Engineer: What is the target?

Analyst: The carrier domain of atnA, a nonribosomal peptide synthetase from Emericella nidulans. The site is mostly helical, mixing hydrophobic and charged side chains.

Engineer: The target sequence is DPADKLALALSEPISRLLAGDDEAYLETLKGRNIVLSQSGLNSITVVSMRAMIRDKFNADVSIDRLMESTVTIQDVARMIEHGN

The starting binder, a nanobody, is EVQLQASGGGLVQAGGSLRLSCAASRSLSSLFVTGWYRQAPGKQRELVASILSSGLTFYPDSVKGRFAISRDNAENTVYLQMNSLKPEDTAVYYCNTLTFSGRDFWGQGTQVTVSS

The predicted pose of the binder on its target:
Amino acid sequence: DPADKLALALSEPISRLLAGDDEAYLETLKGRNIVLSQSGLNSITVVSMRAMIRDKFNADVSIDRLMESTVTIQDVARMIEHGN
Amino acid sequence: EVQLQASGGGLVQAGGSLRLSCAASRSLSSLFVTGWYRQAPGKQRELVASILSSGLTFYPDSVKGRFAISRDNAENTVYLQMNSLKPEDTAVYYCNTLTFSGRDFWGQGTQVTVSS
């Protein structure tokens, strides 16, 4: 399943985006299907996440959808696949 | 640190083909996503094709069906096959990779010119 493969690949880059330079926090996030809004996604980092998605995958995912309280990395992968 | 060596550009007639190459200084499996971007004079740089370490590919509608990105893990090289070229494909083409640690690395540009 392309979306499942994409979700696995996104785990580390998304975790890095959420954790910034905080290496200890990064390690708590890596390898998990985290809920973005509950794991540090905020008004600053969501802009960075949307920009990466647009730039690397030619997909335009709204900030409102990324900020929804239940959205996981797997959901982001599905959004990317749908919009492509 | 990742070094990317881009090559393969040139002058070609409309309807023709070119293949660009992007040789990476380390294993492609260690790179999250590698892609080709282009920038025409007076325009913003845009994604042309990208490929994940898993082999999944992404294309904008403007090149879909005409361009194909692929990779050769043994040679640590990513290719862009460009077919049915049009004058509007004229641009400087750049290879880029984003590592799993969130760092972008860019190759030198290679000029593609499509004459009508």

Analyst: Every structure and binding effect here is computed, not measured. Numbering is sequential along each chain, and mutations are always the binder's.

Engineer: First is S50Q+L52I, in CDR2. S50 hydrogen-bonds to the target's K56 backbone, and L52 rests on target F57.

Analyst: The variant is far inferior to the start by the score, with no reliable placement. Glutamine may be too long for serine's backbone bond, but either mutation could be responsible.

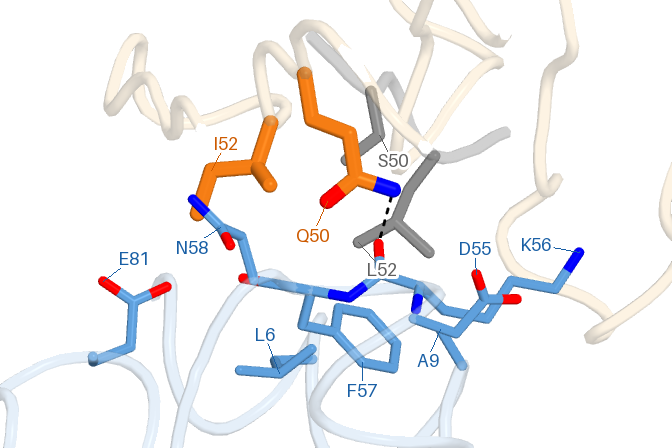
S50Q+L52I near target K56 and F57, with old side chains gray, new ones orange and target residues blue. Here and below, any dashes link polar atoms that lie close in one sampled model; the text counts only contacts that most of the models share.

Engineer: What about L56K+F100Y? Binder L56 touches target P2 and L6; F100, in CDR3, touches target E12 and P13.

Analyst: The pair is computed to be favorable and becomes the running best. The new lysine forms a salt bridge with target E81, Y100 meets target A9, and binder S101's backbone hydrogen-bonds to target R16. Neither mutation can be credited separately.

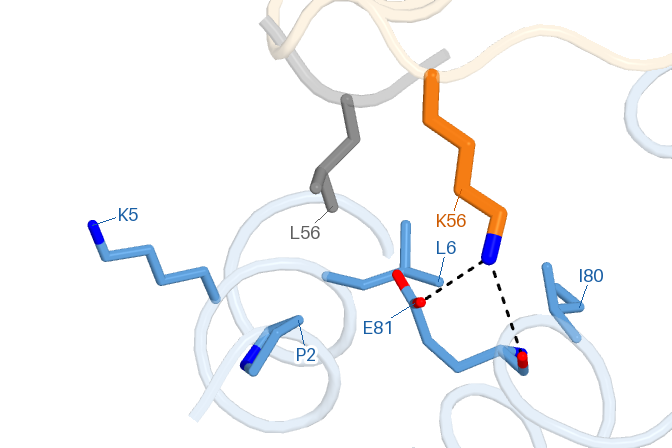
L56K with target P2, L6 and E81.

Engineer: G102L changes a CDR3 glycine that only grazes target P13 and R16.

Analyst: Superior by the score, it is carried forward. Leucine lies against target P13, R16 and L17, probably covering hydrophobic surface that glycine leaves open.

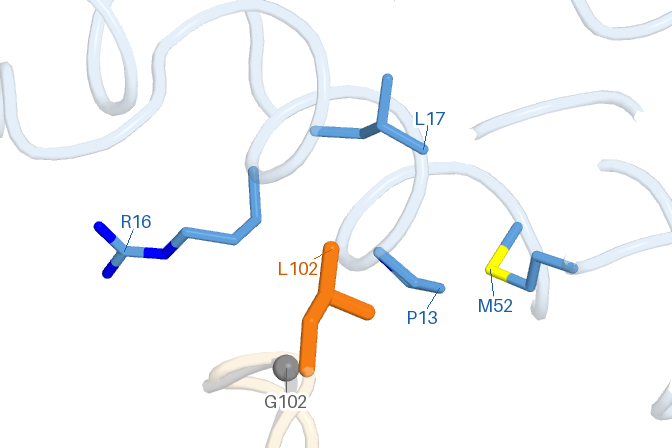
G102L with target P13, R16 and L17, the old binder overlaid on the new pose.

Engineer: And L98V+Y100F? In CDR3, L98 touches target M52 and K56, while Y100 now lies on target E12 and P13.

Analyst: That is computed to be strongly unfavorable. Phenylalanine keeps tyrosine's contacts, but the shorter valine loses target M52. Lost hydrophobic contact is a plausible cause, though the missing hydroxyl could also matter.

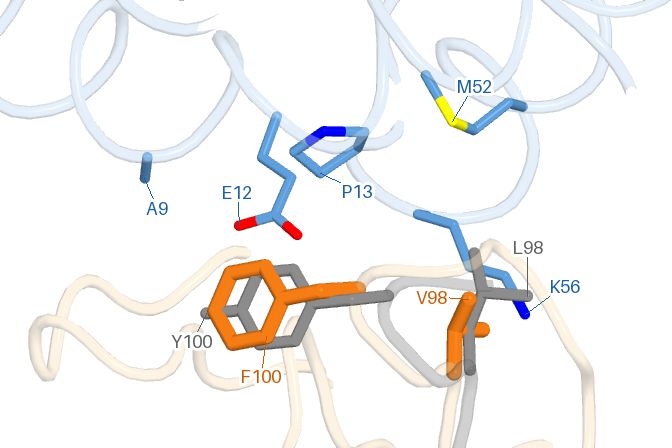
L98V+Y100F with target E12, P13, M52 and K56.

Engineer: Next is V33W+L102W. V33, in CDR1, touches target K56; L102 covers target P13, R16 and L17.

Analyst: By the score, this is inferior to the running best. The pose shifts: W33 hydrogen-bonds to the target's K56 backbone, W102 leaves target R16 and L17 for neighboring surface, and binder F32 loses target P13 and F57. The bulky rings seem to displace existing contacts.

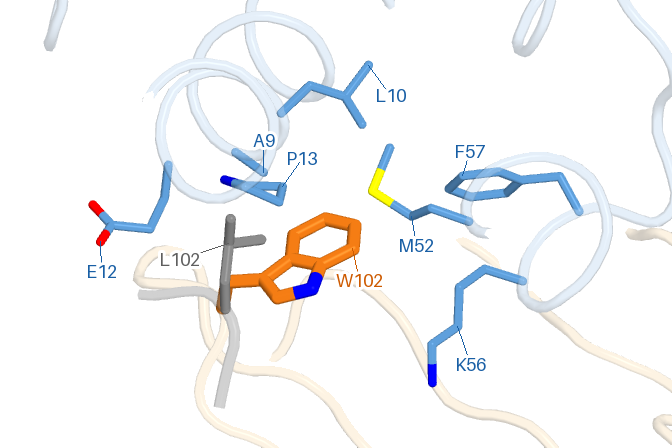
L102W with target A9, P13 and M52, the old binder overlaid on the new pose.

Engineer: S54T+Y100H? S54, in CDR2, just brushes target A9, and Y100 sits against target E12 and P13.

Analyst: The computed effect is unfavorable. Both positions keep their partners, although binder F58 loses target I80. Histidine's smaller, more polar ring may cover the proline less well, but the contacts settle little.

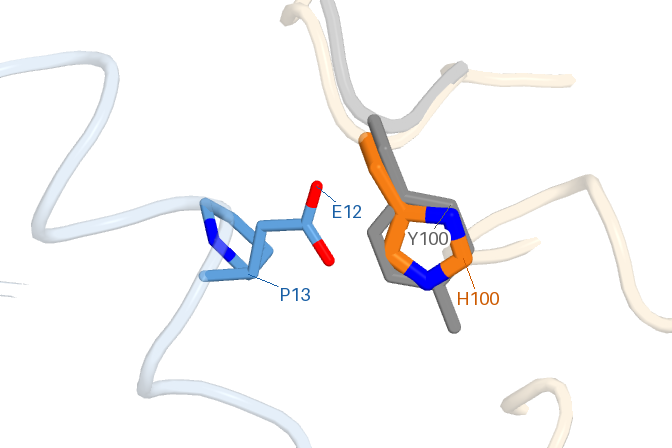
Y100H with target E12 and P13.

Engineer: How does S50T+N96Y+Y100H fare? S50 bonds to the target's K56 backbone, CDR3's N96 hydrogen-bonds to that same lysine, and Y100 touches target E12 and P13.

Analyst: It comes out far inferior by the score, without a dependable pose. Larger side chains may crowd the polar network around target K56, though no single mutation can be blamed.

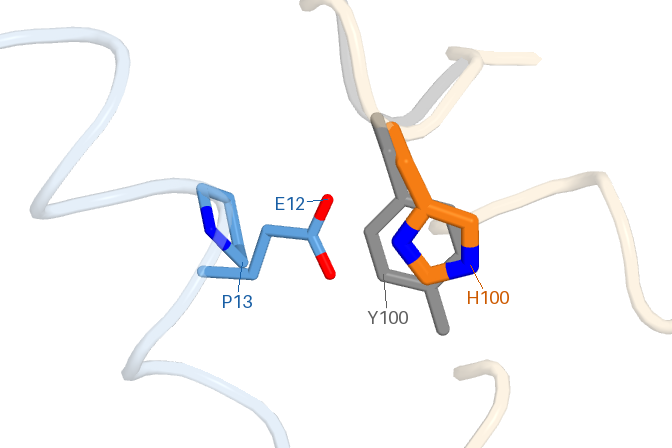
Y100H with target E12 and P13, the variant overlaid on the earlier pose.

Engineer: Take S54R+L98H. S54 skims target A9; L98 touches target M52 and K56.

Analyst: This combination is computed to be very unfavorable. R54 finds no stable partner, and H98 keeps target K56 but loses M52. Valine loses that methionine too, suggesting that leucine's hydrophobic reach matters, although both variants carry another mutation.

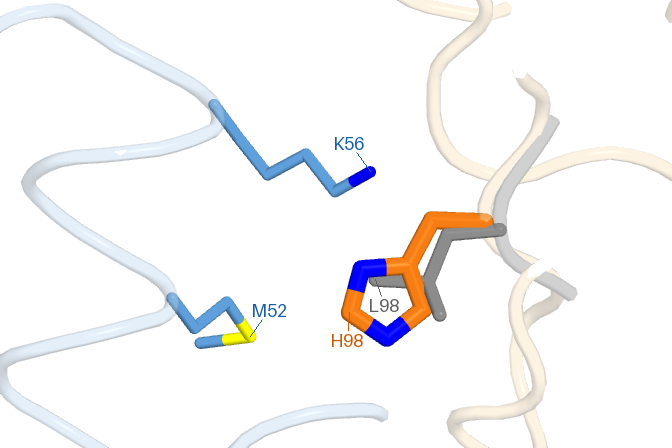
L98H with target M52 and K56.

Engineer: What of K56L+Y59R+S101D? Binder K56 pairs with target E81, Y59 in CDR2 grazes target N58, and S101 in CDR3 grazes target R16.

Analyst: The variant is superior by the score, so all three enter the running best. The restored leucine trades the salt bridge for contact with target P2, K5 and L6. R59's backbone hydrogen-bonds to target N58. D101 hardly reaches target R16, though their opposite charges may help. Individual contributions remain unresolved.

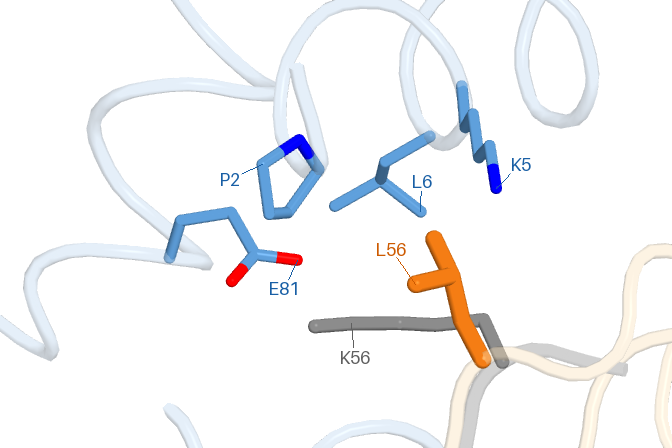
K56L with target P2, K5, L6 and E81.

Engineer: Now F32L+Y100G. F32, in CDR1, touches target A9, P13 and F57; Y100 covers target E12 and P13.

Analyst: Together they are computed to be unfavorable. L32 loses target F57, and glycine scarcely meets target E12 and P13. Removing either ring could cost useful packing.

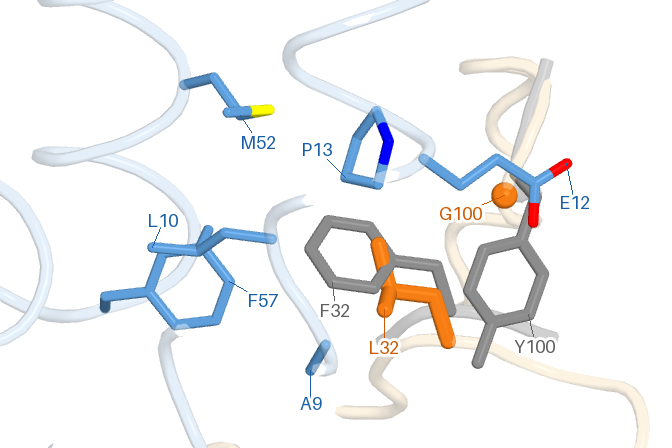
F32L+Y100G with target A9, E12, P13 and F57.

Engineer: And F58Y alone? This CDR2 ring lies against target L6 and F57.

Analyst: The score is about level, and the running best stays. Tyrosine keeps target F57, loses L6 and hydrogen-bonds to E81, perhaps an even exchange.

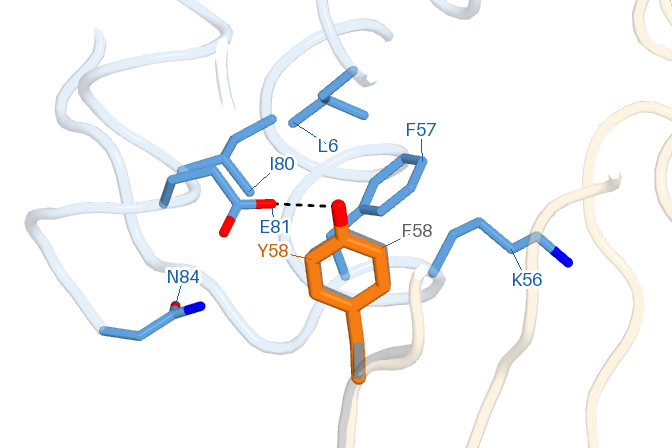
F58Y with target L6, F57 and E81.

Engineer: R59F replaces the arginine whose backbone bonds to target N58.

Analyst: It is computed to be roughly neutral and is not kept. Phenylalanine preserves the bond, as expected for an interaction made by the main chain.

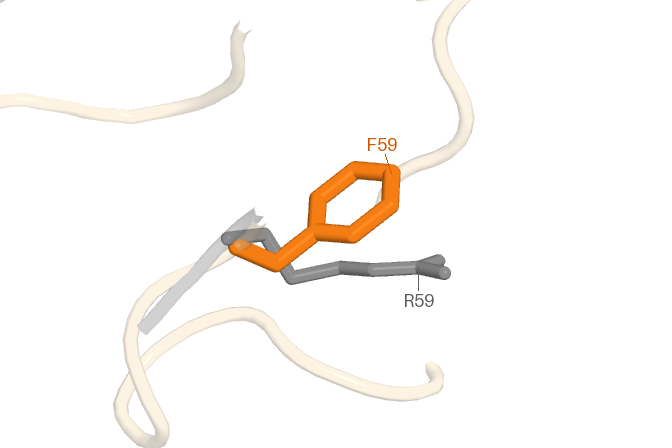
R59F, with no target residue close enough to draw.

Engineer: Consider L52I+F58M+N96P. Binder L52 touches target F57, F58 touches target L6 and F57, and N96 bonds to target K56.

Analyst: By the score, it is far inferior. I52 keeps target F57 and adds L6, M58 keeps only F57, and P96 has no lasting contact. Proline cannot supply asparagine's side-chain hydrogen bond and may distort CDR3, but the other mutations could contribute.

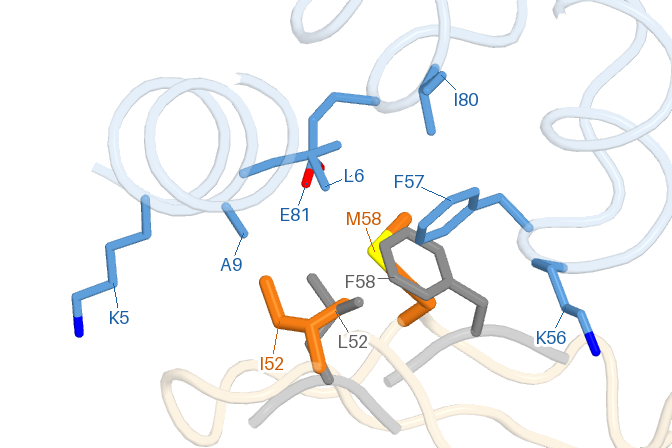
L52I+F58M with target L6 and F57.

Engineer: L52F+F58I? Both original residues rest on target F57, with F58 also reaching target L6.

Analyst: The result is computed to be strongly unfavorable. Both replacements retain target F57, but I58 misses target L6, and binder L56 loses target P2 and K5. Shape apparently matters here as well as hydrophobicity.

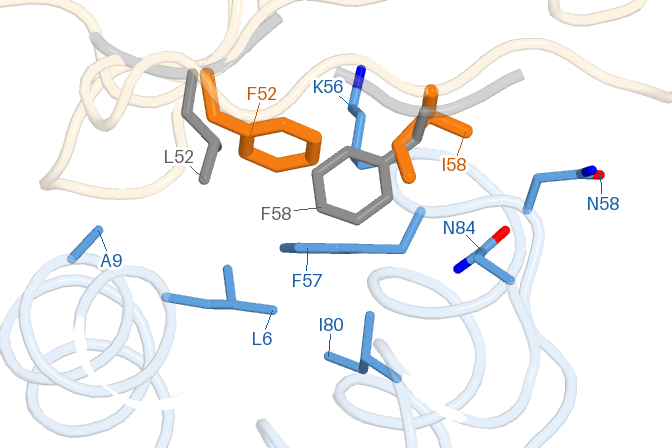
L52F+F58I with target L6 and F57.

Engineer: What about F58Y+R59I+D104F? F58 touches target L6 and F57, R59's backbone bonds to target N58, and D104, in CDR3, forms a salt bridge with target K56.

Analyst: Far inferior by the score, it has no trustworthy placement. F58Y alone is neutral and position 59 tolerates phenylalanine, so losing the salt bridge is the likeliest cause, although R59I is not isolated.

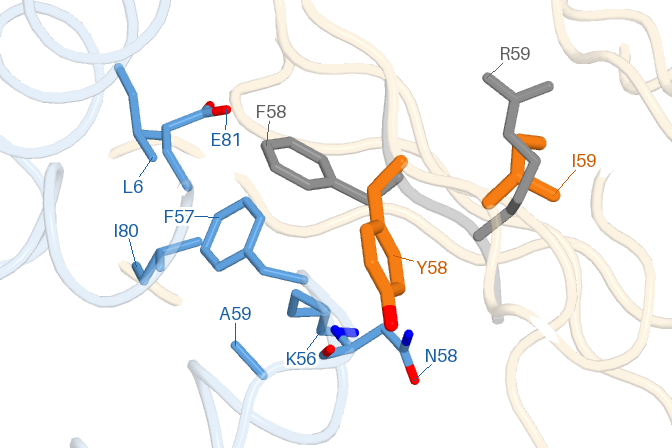
F58Y+R59I near target L6, F57 and N58, the variant overlaid on the earlier pose.

Engineer: And F32L by itself, replacing the ring on target A9, P13 and F57?

Analyst: The score is essentially unchanged, so the running best stands. Leucine loses target F57, but binder V33 picks it up, possibly compensating. This points to Y100G as the main cost in the earlier pair.

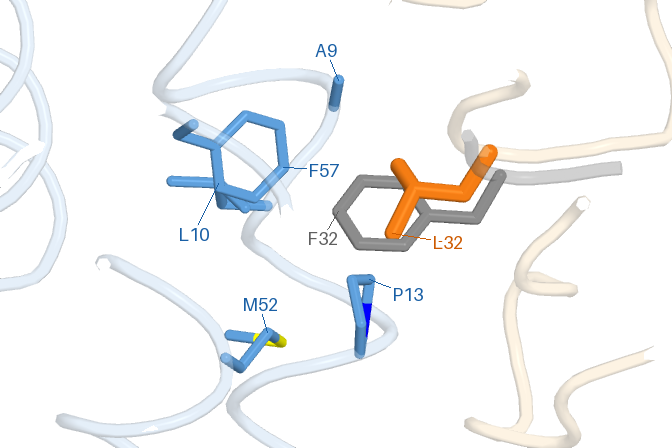
F32L with target A9, P13 and F57.

Engineer: Which design is best overall?

Analyst: The one carrying Y59R+F100Y+S101D+G102L. It is far superior to the start by the score, with a confidently predicted interface: EVQLQASGGGLVQAGGSLRLSCAASRSLSSLFVTGWYRQAPGKQRELVASILSSGLTFRPDSVKGRFAISRDNAENTVYLQMNSLKPEDTAVYYCNTLTYDLRDFWGQGTQVTVSS

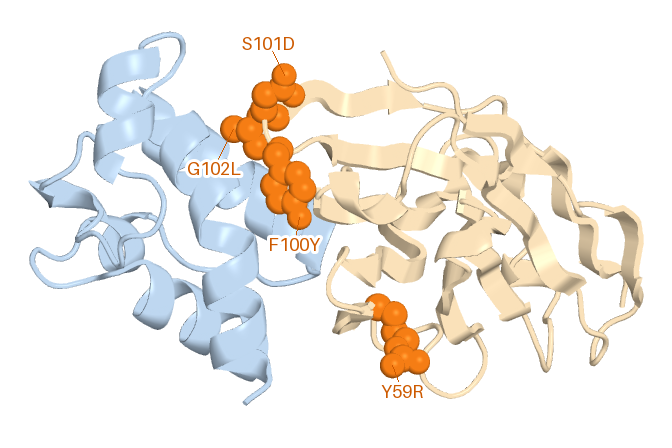
The final complex, target pale blue and binder pale orange, with side chains that differ from the start as orange spheres.

Engineer: So what does this target want from a binder?

Analyst: The predictions favor polar partners for target K56, surrounded by well-fitted hydrophobic side chains. Binder S50 bonds to that lysine's backbone, N96 supplies another hydrogen bond and D104 the opposite charge, while framework Y37 bonds to the target's D55 backbone.

Around these, they favor binder L98 reaching target M52, tyrosine at 100 over target E12 and P13, and leucine at 102 against target P13, R16 and L17. Binder L52 and an aromatic at 58 suit target F57. Binder position 32 accepts phenylalanine or leucine, and 59 arginine or phenylalanine.

They argue against disturbing the partners of target K56, stripping the ring from binder position 58 or 100, replacing L98, or putting tryptophans at both 33 and 102. Those cautions rest on combined mutations, so the blame for any one residue is inferred.